The target is transcription factor Pcc1 from Nitrososphaerota.

Target sequence: MDVPFSSSAEAKAVVKALIPDNVNFPKGLSMRIFSKGATLAIQLTGKNVPAATVLSTLDEVLEHISISKKVMAD

Starting binder sequence: SLEKLIAQLEEIERLTDDFLRDVRKMVETFFKAQQKEDGVSEEEADEEERMLDGFLERAKGIYIDILLLDIAEANS

Backbone model:
């Protein structure tokens, strides 16, 4: 899953904001978040994770991306 | 300029469509891999599809908001 940004600096800054020690992924679910140029990439891996849990986790990540971008626009 | 704004809106529509397609594909691939291991009832599959559709509607709104922030920044 790729989320484009206007610059590579913005994408990199958002990735750093999204890798906090306080983000709790459900047991068995792993998500890799990194920047590729001006694009934020998300890779999803896991075993025996309920569908609702996967989707709520992705929803939270997307909301964090939006909040981070809003903060940097200020 | 009006021409620049129109071009930006057309780009948002295209990027949004590509984004939702990529997200749906990623999640569907993940669900299918788990369905192979556990076996999923027809009721469970229908529920997963409903949850995915609801998520994609929310993701669409979030993604559009992200793109609109870029336009607001460029115009300020």
């Amino acid at each position: 899953m790729d989320v484009p940004f206007s610059s590579s600096a913005e994408a990199k800054a958002v990735v750093k904001a999204l890798i906090p020690d306080n983000v709790n992924f459900p047991k068995g679910l792993s998500m890799r978040i990194f920047s590729k140029g001006a694009t934020l990439a998300i890779q999803l891996t896991g075993k025996n994770v309920p569908a609702a849990t996967v989707l709520s986790t992705l929803d939270e990540v997307l909301e964090h991306i939006s909040i981070s971008k809003k903060v940097m626009a200020d | 300029s009006l021409e620049k704004l129109i071009a930006q809106l057309e780009e948002i529509e295209r990027l949004t469509d590509d984004f939702l397609r990529d997200v749906r594909k990623m999640v569907e691939t993940f669900f299918k891999a788990q369905q192979k291991e556990d076996g999923v009832s027809e009721e469970e599959a229908d529920e997963e599809e409903r949850m995915l559709d609801g998520f994609l509607e929310r993701a669409k709104g979030i993604y559009i908001d992200i793109l609109l922030l870029d336009i607001a920044e460029a115009n300020s």

All structures and changes in binding are computational predictions, and none has been confirmed by measurement.

The first mutant is F30L/L69E. Binder F30 lies against target L44, T45, G46 and V54, and binder L69 against target K69 and K70. Relative to the starting design, the pair is predicted to leave complex formation unaffected, so the start remains the incumbent, the best design so far. Leucine keeps all the ring's partners but T45, and glutamate touches only K70. A smaller hydrophobic side chain appears sufficient at position 30.

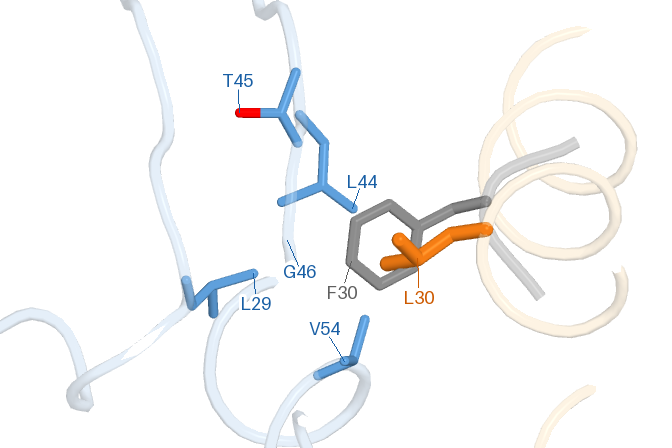
F30L beside target L44, T45, G46 and V54, with the old side chain gray, the new one orange and target residues blue. These views use one predicted model apiece and draw its polar contacts as dashes; only those that persist from model to model count as bonds in the text.

D70N replaces an aspartate in the binder's second helix that forms a salt bridge with target K69 and lies near target E10. Its predicted effect on binding is a large improvement, and it becomes the incumbent. The asparagine hydrogen-bonds to target S6, K69 and the P4 backbone and touches F5, while binder E73 gains bonds to S6 and K69. The neutral amide probably relieves repulsion from E10 and supplies a hydrogen-bond donor that aspartate lacks.

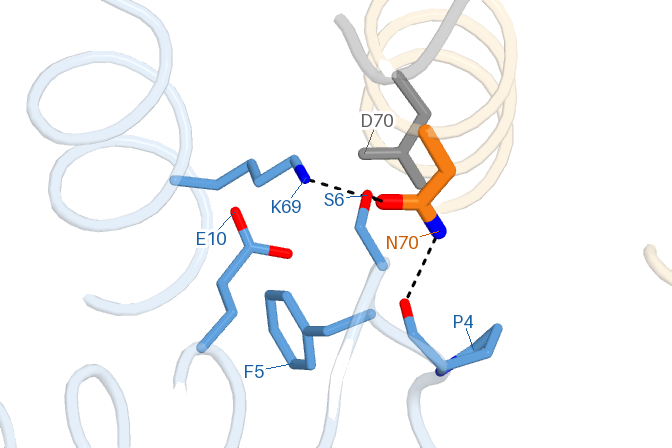
D70N with target P4, F5, S6, E10 and K69.

N70T/E73K changes both binder residues bonded to target S6 and K69. Its computed affinity comes out far behind the incumbent's. Threonine still bonds to K69 but loses the hydrogen bonds to P4 and S6, and the lysine only grazes the target. Dismantling this polar network likely outweighs any benefit of a positive charge near target E10.

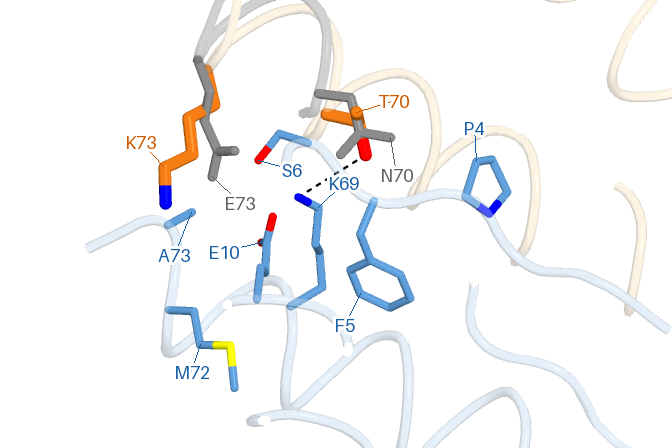
N70T/E73K with target P4, F5, S6, E10 and K69.

E48Q/R58V/I66L alters the second helix, where E48 touches target A51, R58 forms a salt bridge with target D59, and I66 meets target V3 and K69. As a result of these mutations, predicted affinity is lost. Glutamine preserves the A51 contact, but valine cannot pair with D59 and leucine loses V3. Either loss could explain the decline.

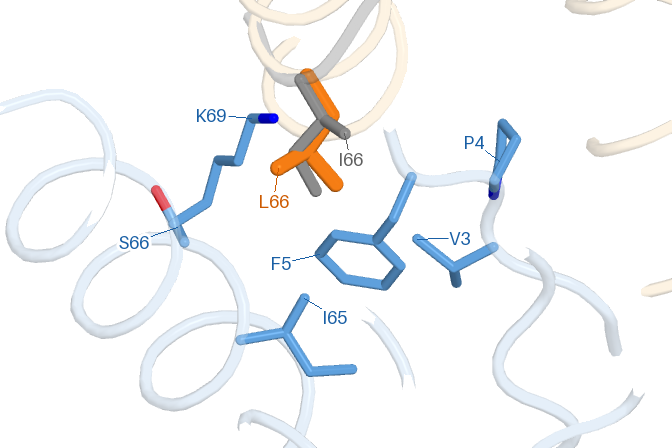
I66L with target V3, P4, F5 and K69.

E48D/R58K/E73D keeps the charges of the residues facing target A51, D59 and the S6/K69 pair, respectively. The prediction classifies this mutant as affinity-reducing. Those contacts all persist, and the lysine adds a salt bridge to target E63, so the contacts do not explain the result.

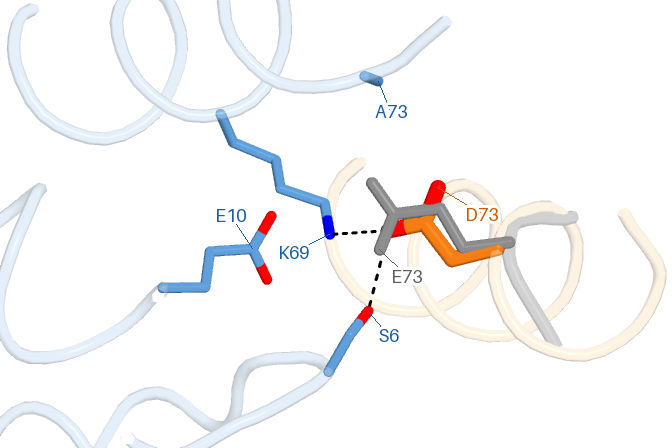
E73D with target S6, E10 and K69.

F30I/L67Q replaces the ring lying on target strand residues L44 to G46 and a leucine that only brushes target P4. Relative to the incumbent, the pair is predicted to favor complex formation, and both mutations are carried forward. Isoleucine keeps the strand and V54 contacts while losing target L29, and glutamine rests against P4 and hydrogen-bonds to its backbone. That bond is a plausible source of the gain, although this mutant does not isolate it.

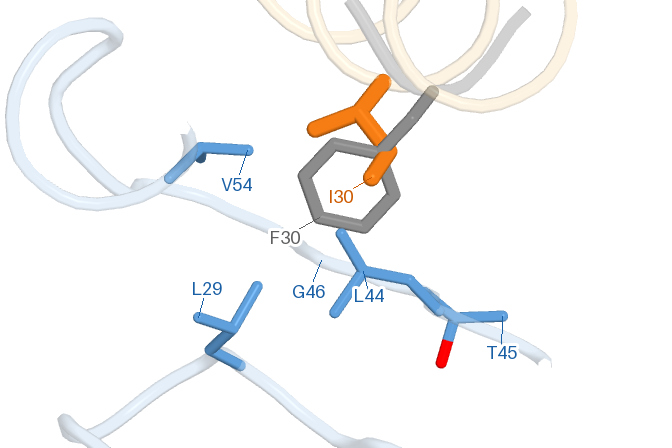
F30I with target L29, L44, T45, G46 and V54.

I30L shifts the branch point of the side chain touching target L44, T45, G46 and V54. Its modelled effect on binding is neutral, and I30 stays. Leucine reaches the same residues, suggesting that this patch tolerates either shape.

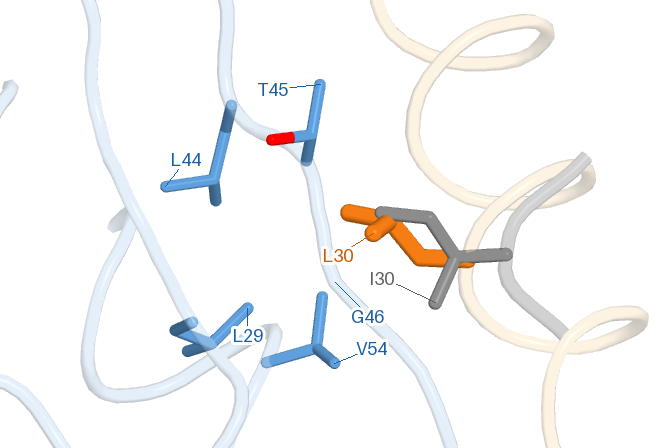
I30L with target L44, T45, G46 and V54.

V23A/D38N/Y63F spans both binder helices: V23 touches target M1, D38 skims target N48, and Y63 lies against target V3 and P4. Its computed affinity comes out ahead, making it the incumbent. Each new residue keeps its predecessor's partners, while binder F19, D22 and I66 gain contacts with target V3, M1 and F5, respectively. A closer fit around the target's N-terminal segment may be responsible, but no single mutation can be credited.

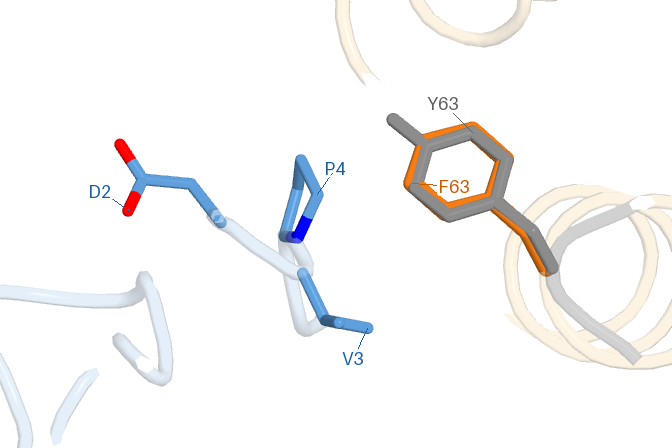
Y63F with target D2, V3 and P4.

I30F restores the ring where isoleucine meets target L44 to G46 and V54. Predicted affinity is neither gained nor lost, and the incumbent stands. Phenylalanine also reaches target L29 and V49, to no evident advantage. This points to L67Q as the likelier contributor in F30I/L67Q.

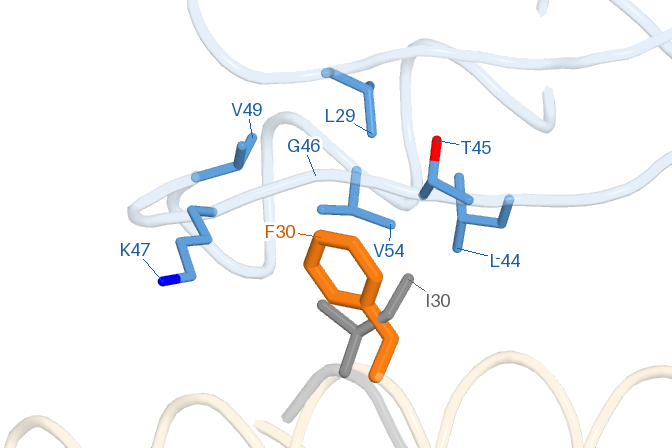
I30F with target L29, L44, V49 and V54.

E37D/F63Y shortens a glutamate at the fringe of target K47 and N48 and returns a hydroxyl to the ring on target V3 and P4. The mutant is predicted to be affinity-neutral and is not kept. Aspartate makes no lasting target contact, and tyrosine retains both partners. Either ring appears acceptable, which cautions against crediting Y63F alone for the earlier gain.

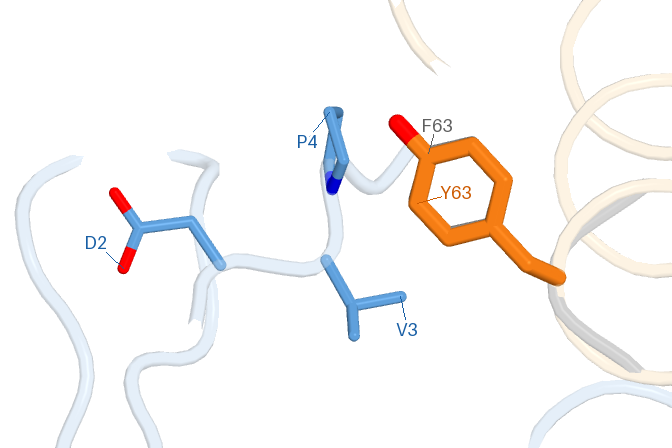
F63Y with target D2, V3 and P4.

I30L recurs on the current incumbent, where isoleucine still touches target L44 to G46 and V54. The mutation is expected to leave complex formation unaffected, and I30 is retained. Leucine loses V54 this time but stays on the strand, which may be all this position requires.

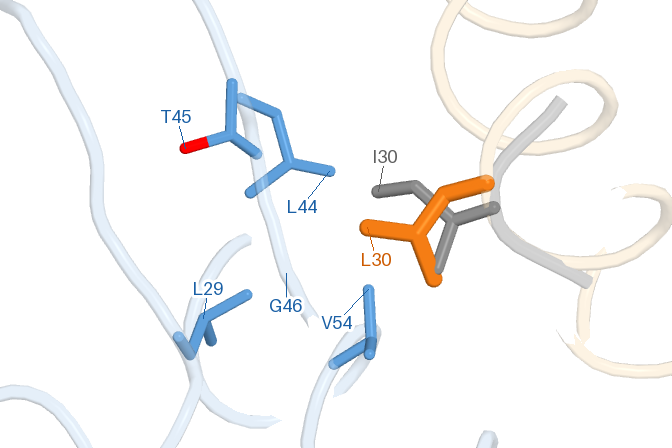
I30L with target L44, T45, G46 and V54.

D18N/A74K changes two binder residues that have no persistent contact with the target. The computed effect on binding is neutral, and neither is adopted. The new side chains also stay clear of the target, probably explaining why the shift toward positive charge matters little.

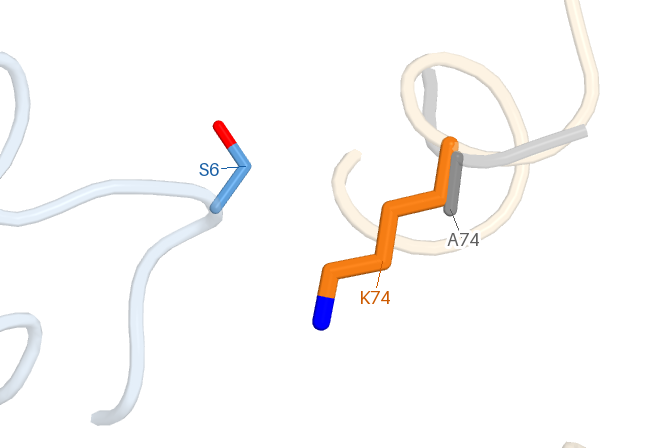
A74K with target S6.

E48D shortens the binder glutamate resting on target A51. Its predicted affinity comes out even with that of the incumbent, which is kept. Aspartate scarcely reaches A51, so this contact seems dispensable. The decline with E48D/R58K/E73D therefore more likely arises from R58K, E73D or both.

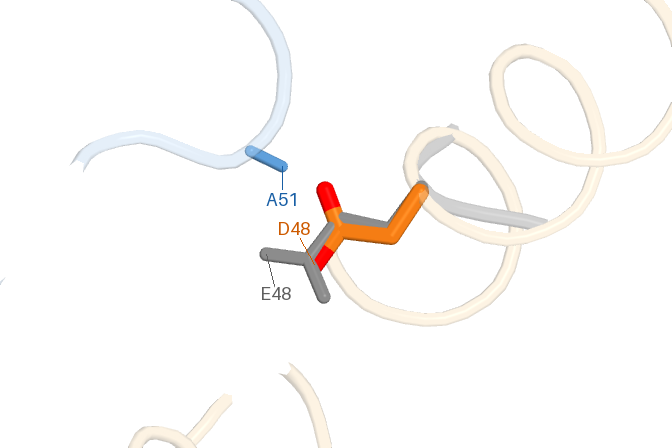
E48D with target A51.

V27F/F31V/I66S alters three hydrophobic binder residues: V27 touches target L55, F31 covers target A51, V54 and L55, and I66 meets target V3, F5 and K69. Modelled affinity is lost as a result. F27 takes over the former partners of F31, while V31 keeps only A51 and the serine makes only glancing contact. Losing nonpolar bulk at binder position 66 is a plausible cause, though the relocated ring may also fit less well.

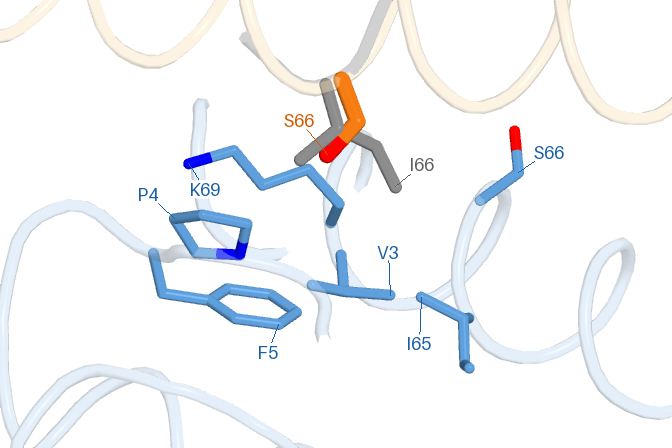
I66S with target V3, P4, F5 and K69.

F55G removes a binder ring that lies across target helix residues L55, L58, D59 and L62. The prediction classifies it as affinity-reducing. Glycine leaves this surface largely uncovered, and the salt bridge from binder R58 to target D59 disappears. Lost hydrophobic burial is the likely cause, and glycine may also loosen the binder's helix.

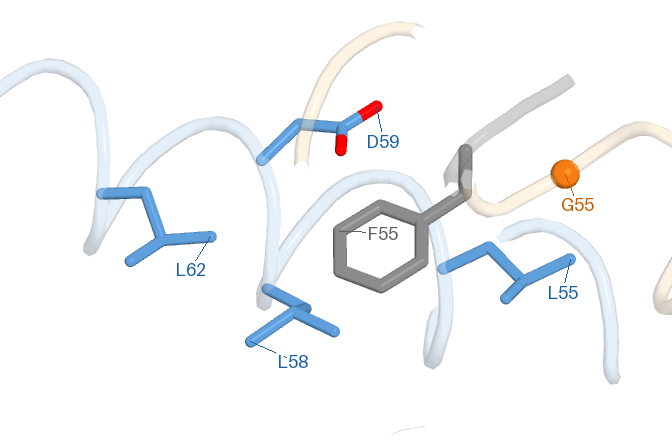
F55G with target L55, L58, D59 and L62.

L15M/I30F changes a leucine in the first helix that just reaches target P4, together with the isoleucine on target L44 to G46 and V54. Relative to the incumbent, the pair is predicted to leave complex formation unchanged, and it is not kept. Methionine settles against P4 and phenylalanine again adds target L29 and V49, suggesting that these extra contacts contribute little.

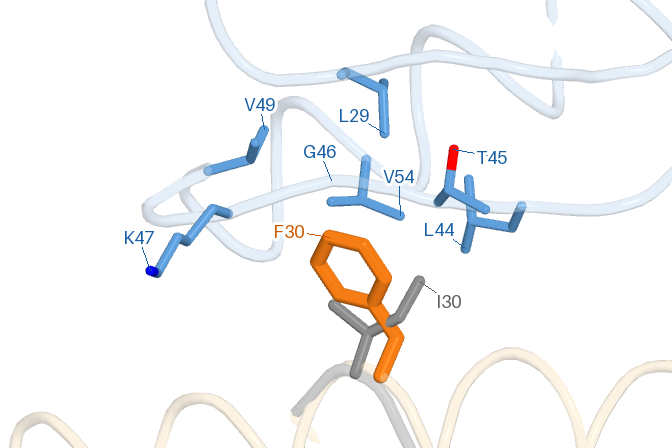
I30F with target L29, L44, V49 and V54.

The best design overall carries V23A/F30I/D38N/Y63F/L67Q/D70N. It is predicted to bind far better than the start, and its interface is modelled with confidence.

Final binder sequence: SLEKLIAQLEEIERLTDDFLRDARKMVETIFKAQQKENGVSEEEADEEERMLDGFLERAKGIFIDIQLLNIAEANS

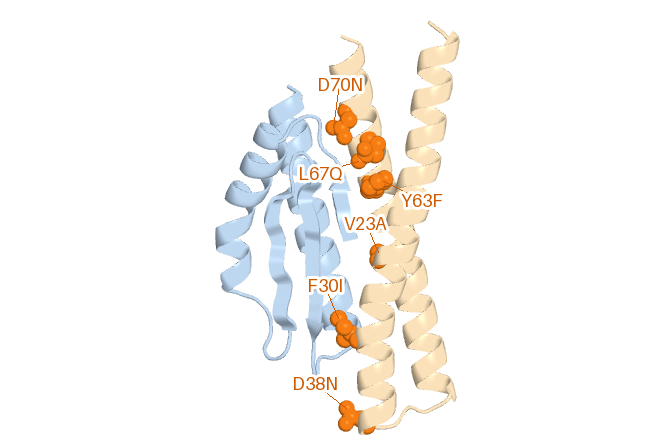
The final complex, with the target pale blue, the binder pale orange and side chains that differ from the start as orange spheres.

The predictions favor a binder with a broad hydrophobic face bordered by well-placed polar groups. Binder M26, V27, F31, F55 and I62 cover the target helix from A51 to L62, with the clearest evidence for a bulky side chain at position 55. Binder F19, A23, F63 and I66 cover target M1 to F5. Position 30 accepts phenylalanine, isoleucine or leucine, and position 63 appears to accept phenylalanine or tyrosine.

At the polar border, the strongest preference is for asparagine at binder position 70, where it can bond to target P4, S6 and K69 without repelling E10. Evidence from combined mutations also supports glutamine at 67 for the P4 backbone, glutamate at 73 for S6 and K69, and arginine at 58 for target D59. The predictions disfavor aspartate at 70, glycine at 55, and the tested combinations that replace binder R58, I66 or E73, even when charge is conserved. Additional contacts alone do not reliably improve predicted binding.